# Side-chain chemistry at a nanobody interface with a plant E2 enzyme

A surface that mixes carboxylates with exposed hydrophobic side chains poses a chemical problem: a binder must cover the nonpolar groups without stripping water from charges it cannot pair. The site studied here is such a surface, formed by helices and loops of an E2 ubiquitin-conjugating enzyme from a flowering plant. The binder is a 114-residue nanobody (VHH). All structures are models, and every effect on binding is predicted rather than measured.

Target sequence: MASPSQASLLLQKQLKDLCKNPVDGFSAGLVDEMKLEFDCFVKFLFLWVIELSDGGFFNAIMTFPQNYPNSPPTVRFTSEVWHPNVYSDGKVCISILHPPGDDPNGYELASERWTPVHTVESIVLSIISMLSSPNDESPANVEAAKEWRERRDDFKKKVGRCVRRSQEMM

Starting nanobody: QVQLVESGGGLVQVGGSLRLSCVVSGSVSTLGIMGWYRQAPGKRREMVADINSYGLTAYAGSVKGRFTISRDNAKKTSYLQMNNVKPEDTGVYYCRLLSYRIYWGQGTQVTVSS

Predicted structure:
């Protein structure tokens, strides 16, 4: 019979606090108390395309390491997402989710990478910010980044298909 | 609309102290991470200190032990206490708020003189 880890207790507290002071367009819960996973719904994927009447319902899993908050979680969309900062397998690529400390390649400052000040709330806020303001300078999805920069209508069409699929899976 | 207004910058002698304040005004739904960044002429803006809503802090190595960040959530204010300042602390100090967007202040000049 295992005792809850320090990481698990911290996550439960952070999730409880989010229930009390929720972030719009997001809901979360633990998949299993012992696995440190939870569903993450991003309700308003298209904040930068505000004339659409309905947003999508995108699912993601945040997987927290045993030494949280010393190391970042991974975040992976399980719904189809077309976005410059999301890999084709759904993994979210933003600097705060990268290992702490100095980047051996020198592309990111240590202050831009993971630090223990981040919480479930700050990670969610960062993803919401990413969805609304793509970073096309260091993309995870080069095709999506190119469409975002150069063929915005094509980008919107592909994102529109993702939104429709997300609503059909409901 | 959300505005971040810094105050408390100015001239300070080497070894001296200075306290910066940043007030968040306007309607903001959450005060996620509040922080201070600085930029010297010709250099990249760099993080100085961050503080989350639980009071946990992170500091740049160059300021550890000398600078202290704090926040007052009721006043929507963050503070940077700068002690034992050095010439390399000279620069424009910007407050930063992570909410649904990243918000920046206009900056306040800190000049460390001998």

Numbering is sequential along each chain and follows no antibody scheme. At the start, nanobody CDR1 meets the target around E121 and S122, CDR2 reaches from V117 to Q14 and D17, and CDR3 lies against S122, L125 and I128. Each round mutates the nanobody and is compared with the reference, the best design so far.

## CDR1 and CDR3 beside target L125

Round 1 tests G32L+I33T in CDR1. G32 only grazes target E121 and L125, while I33 rests against H118 and S122. Predicted affinity is much lower, and the starting design remains the reference. The variant has no reliable pose. Crowding at position 32 or lost nonpolar surface at 33 could be responsible.

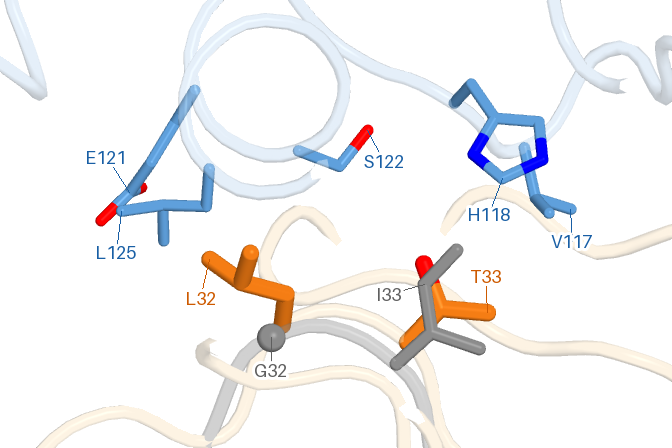
G32L+I33T is shown near target H118, E121, S122 and L125, with old side chains in gray, new ones in orange and target residues in blue. Dashes in these pictures mark polar contacts in a single prediction; the text follows the consensus of the predictions, so the two can differ.

Round 2 makes S99T in CDR3, adding a methyl group to a serine in marginal contact with target L125. The mutation is predicted to be severely damaging and is dropped. No convincing complex emerges, and the serine's slight contact does not explain so large an effect.

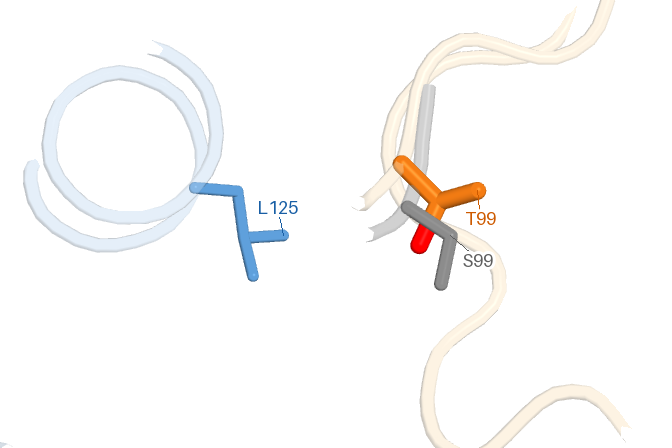
S99T is shown beside target L125.

Round 3 changes the same serine, at the fringe of target L125, with S99V. The variant ranks far higher and becomes the reference. Valine still only brushes L125, but the pose shifts: nanobody Y54 gains target L10 and K13, and nanobody L56 reaches P69. In CDR1, T30 loses its packing against target L125, and I33 against H118 and S122. Since valine and threonine are similar in shape, a methyl in place of a hydroxyl may alter how the loop settles, making the benefit indirect.

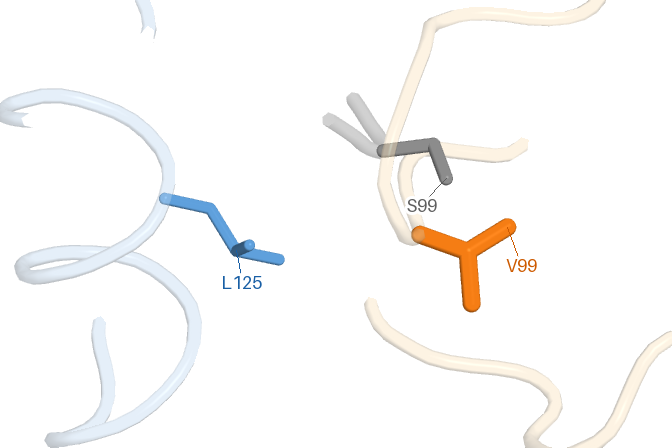
S99V is shown next to target L125.

## CDR2 between target V117 and the N-terminal helix

Round 4 introduces D50R at an aspartate that lies against target V117. It is predicted to destabilize the complex greatly, and D50 is kept. The variant cannot be placed with confidence. Arginine is probably too long for this space, although the charge reversal may also matter.

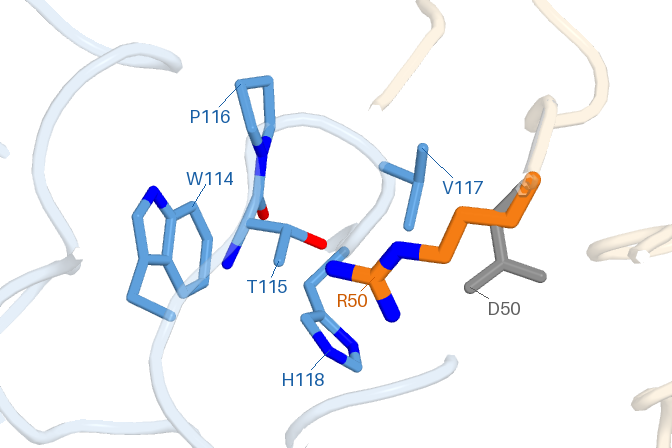
D50R is laid onto the earlier design's pose, near target W114, T115, P116, V117 and H118.

Round 5 combines Y54L+L56G+A58P. Y54 hydrogen-bonds to target D17 and packs against L10, K13, Q14, D17 and T119. L56 touches target P69, and A58 touches target T115. The combination ranks far lower and is discarded. Its binding geometry is unresolved. Losing the aromatic ring and its hydroxyl is a plausible cause, but glycine and proline could also reshape CDR2.

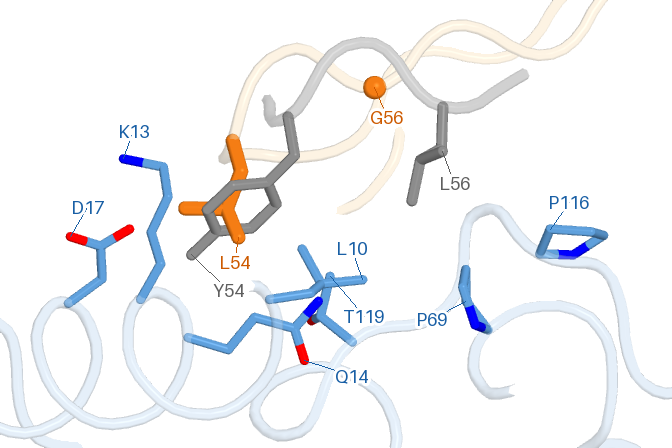
Y54L and L56G are shown with target L10, K13, Q14, D17, P69 and T119.

Round 6 spans the three CDRs with T30P+L56I+R101G. T30 now only skims target E121, L56 rests on target P69, and R101 has no lasting partner on the target. Predicted affinity is higher, and all three mutations enter the reference. P30 packs against target N21, I56 meets target L10 and P116, and nanobody L31 gains target D17 and E121. Isoleucine's branching may suit the nonpolar leucine and proline patch, but the gain cannot be assigned to one mutation.

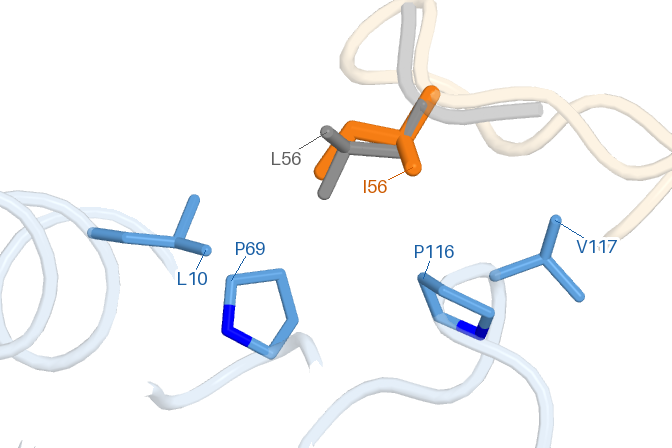
L56I is shown among target L10, P69, P116 and V117.

Round 7 tests Y54G alone. The tyrosine lies across target L10, K13, Q14 and T119 and hydrogen-bonds to D17. Its removal is predicted to be very harmful, so Y54 stays. No dependable pose remains. The result suggests that the tyrosine is an anchor, with a ring that covers the helix surface and a polar group that satisfies a carboxylate. Glycine supplies neither.

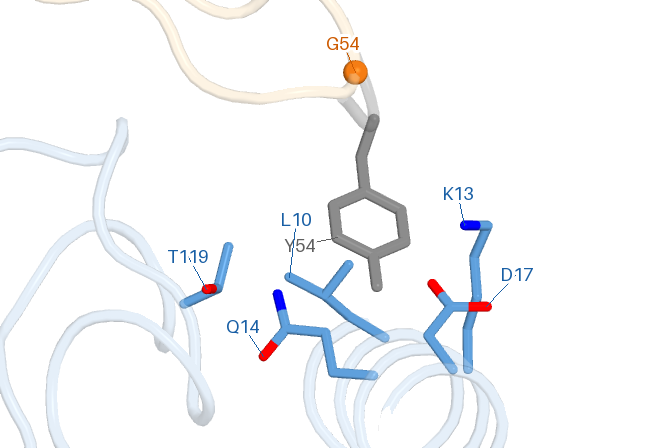
Y54G is shown against target L10, K13, Q14, D17 and T119.

## CDR1 and CDR2 around target D17, H118 and E121

Round 8 pairs L31D+Y54V. L31 packs against target D17 and E121, while Y54 holds its helix contacts and its hydrogen bond to D17. Predicted affinity falls sharply, and the reference stands. The model offers no trustworthy arrangement. Aspartate would probably be repelled by the two target acids, and valine lacks tyrosine's reach and hydroxyl, so either change might suffice.

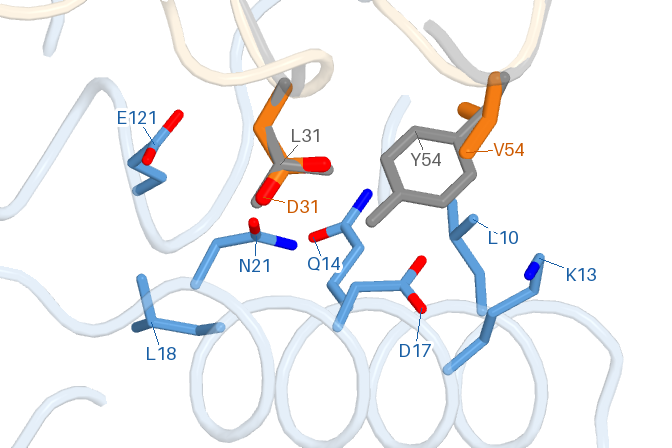
L31D+Y54V is overlaid on the earlier design's pose, near target L10, K13, Q14, D17 and E121.

Round 9 exchanges isomers with L31I+I33L. L31 contacts target D17 and E121, and I33 now sits against target V117 and H118. The variant ranks much lower and is not retained. It has no well-defined pose. Because size and hydrophobicity hardly change, the position of the side-chain branch appears to matter at one or both sites.

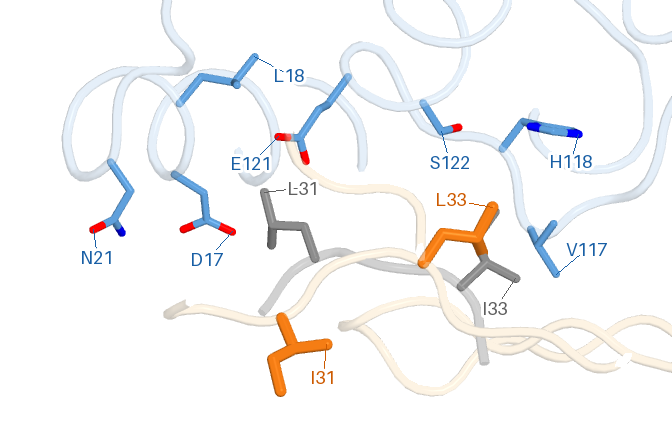
L31I+I33L is shown with target D17, V117, H118 and E121.

Round 10 applies S29I+G32E+N52L. S29 hydrogen-bonds to target E121, and G32 has no persistent contact. N52 hydrogen-bonds to the backbone of target V117 and packs against V117 and T119. The set is predicted to be highly damaging and is left behind. Without a credible pose, the cause can only be inferred: two hydrogen-bonding side chains become hydrocarbons, and a new carboxylate arrives near target E121.

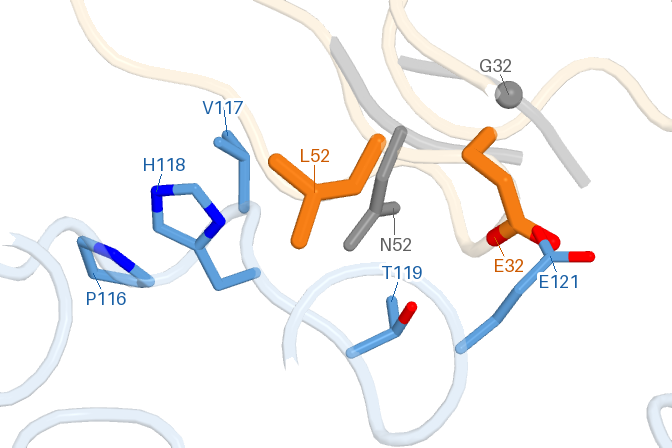
N52L and G32E are placed on the earlier design's pose, beside target V117, H118, T119 and E121.

Round 11 makes L31K, putting a positive charge where leucine lies against target D17 and E121. Predicted affinity is lower, and leucine is retained. K31 does form a salt bridge with target E121, and nanobody Y54 adds packing against D17. The ion pair may not repay the cost of partly desolvating lysine, so an acidic neighbourhood does not necessarily favor a basic residue.

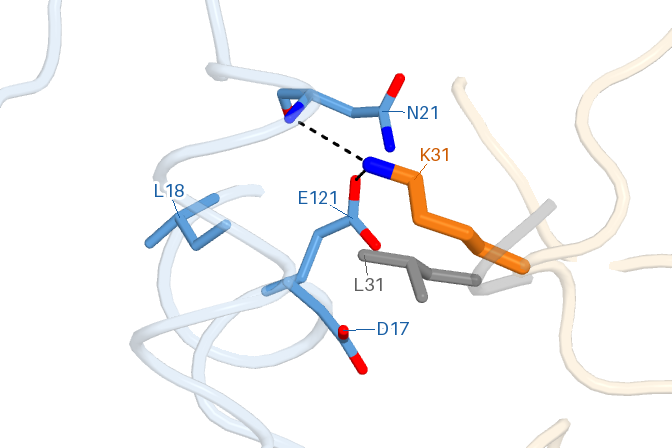
L31K is shown near target D17, L18, N21 and E121.

Round 12 tests P30S at the proline that rests on target N21. The mutation is predicted to be tolerated, with essentially no change in rank, and the reference keeps P30. Serine makes only glancing contact with target E121. Nanobody L31 loses its packing against D17 and E121, while Y54 gains packing against D17. These particular CDR1 contacts therefore seem modest in value, or easily compensated.

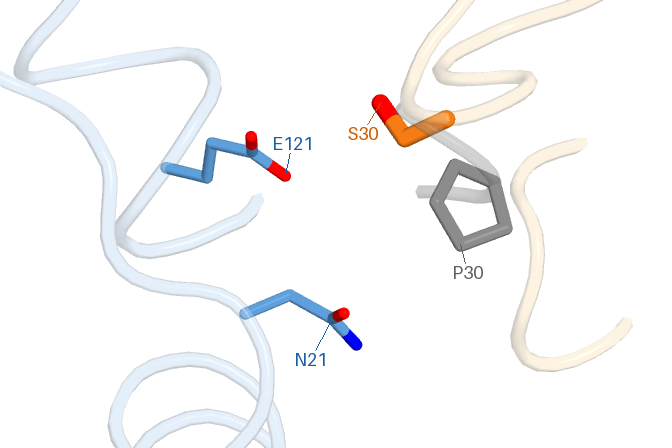
P30S is shown with target N21 and E121.

Round 13 introduces I33W+I51L. I33 packs against target V117 and H118, whereas I51 scarcely reaches V117. The pair is predicted to destabilize the complex strongly, and both isoleucines stay. The variant finds no clear binding position. Tryptophan may overfill the space at 33, though a disturbance of CDR2 by L51 is also possible.

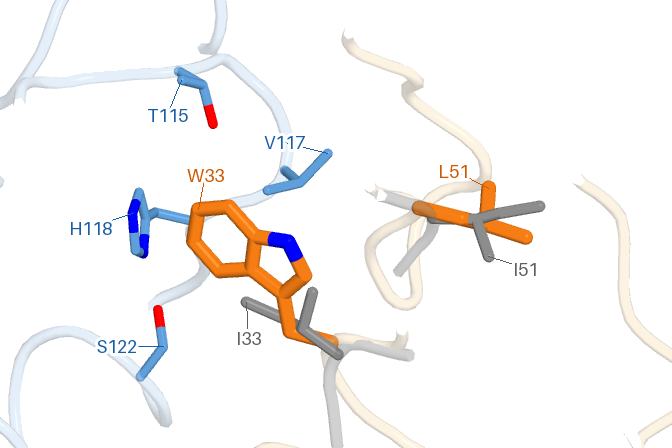
I33W+I51L is superimposed on the earlier design's pose, near target T115, V117, H118 and S122.

## The interface margins near target L125 and H118

Round 14 combines S53A+V99S, restoring the original residue at 99. S53 in CDR2 has no steady contact with the target, and V99 lightly touches target L125. Together the mutations are predicted to be advantageous, and the variant becomes the reference. Neither position gains a contact, although nanobody Y54 adds packing against target D17. Alanine might help position the neighbouring tyrosine, but the contacts do not settle the cause. The valine favored in round 3 is evidently unnecessary in this background.

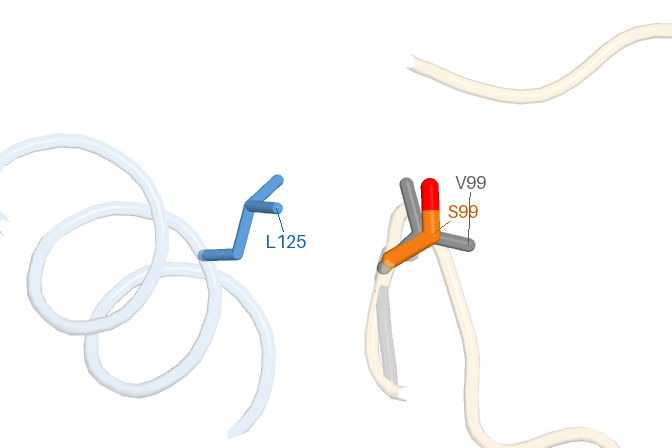
V99S is shown alongside target L125.

Round 15 tests L31P+T57I+L98W. L31 packs against target D17 and E121, while T57 and L98 make faint contact with target V117 and H118, respectively. The variant ranks far lower, leaving the reference unchanged. P31 has no stable contact, I57 remains marginal, and W98 packs against target H118. Nanobody P30 switches from target N21 to E121. Consecutive prolines may distort CDR1 by more than the tryptophan can offset, although the three effects are not separated.

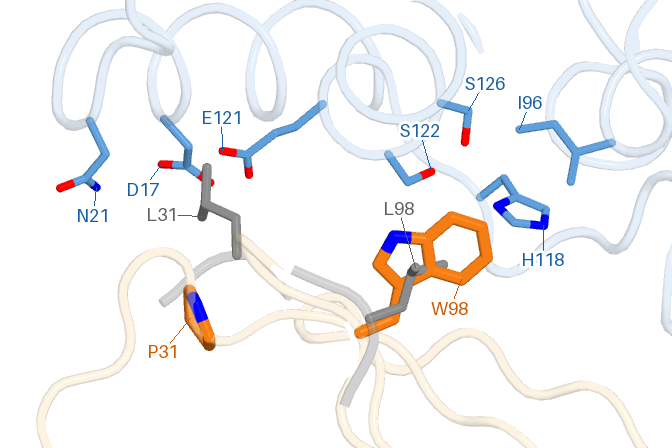
L31P and L98W are shown with target D17, N21, H118 and E121.

## The interface as a whole

The best design is that of round 14, which carries T30P+S53A+L56I+R101G relative to the start. Its predicted affinity is far higher than the starting nanobody's, and its interface is modelled with confidence.

Final nanobody: QVQLVESGGGLVQVGGSLRLSCVVSGSVSPLGIMGWYRQAPGKRREMVADINAYGITAYAGSVKGRFTISRDNAKKTSYLQMNNVKPEDTGVYYCRLLSYGIYWGQGTQVTVSS

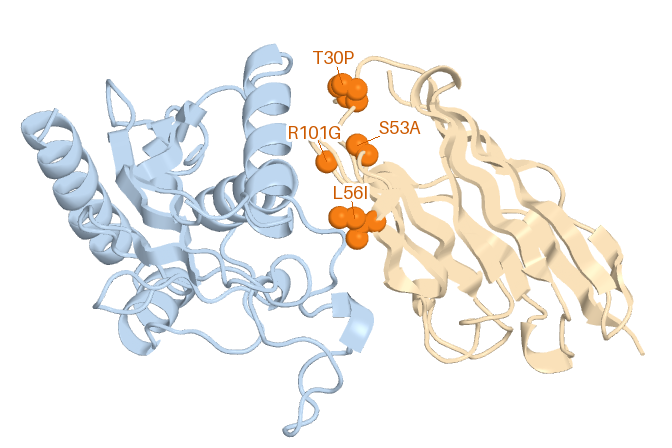
The whole final complex is shown with the target in pale blue, the nanobody in pale orange and the side chains that differ from the start as orange spheres.

The predictions favor an interface built around CDR2. The clearest preference is for nanobody Y54, whose ring covers the target's N-terminal helix and whose hydroxyl suits D17. Compact polar residues, D50 and N52, fit against target V117, with N52 bonding to its backbone. A branched hydrophobic residue at 56 covers target L10 and P116.

In CDR1, the favored arrangement has a small hydrogen-bond donor at 29 for target E121, leucine at 31, glycine at 32 and isoleucine at 33. Of these, only position 31 is tested alone. Position 30 accepts proline or serine. Nanobody M47 and Y100 add packing against target S111 and L125, but neither is varied.

The predictions argue against removing the ring at 54, or placing arginine at 50, lysine at 31 or threonine at 99. Combined mutations also caution against added bulk at 32 and 33, acids facing target D17 or E121, and proline at 31. Position 99 shows that a residue with little direct contact can strongly affect predicted binding, so it is worth retesting when the rest of the design changes.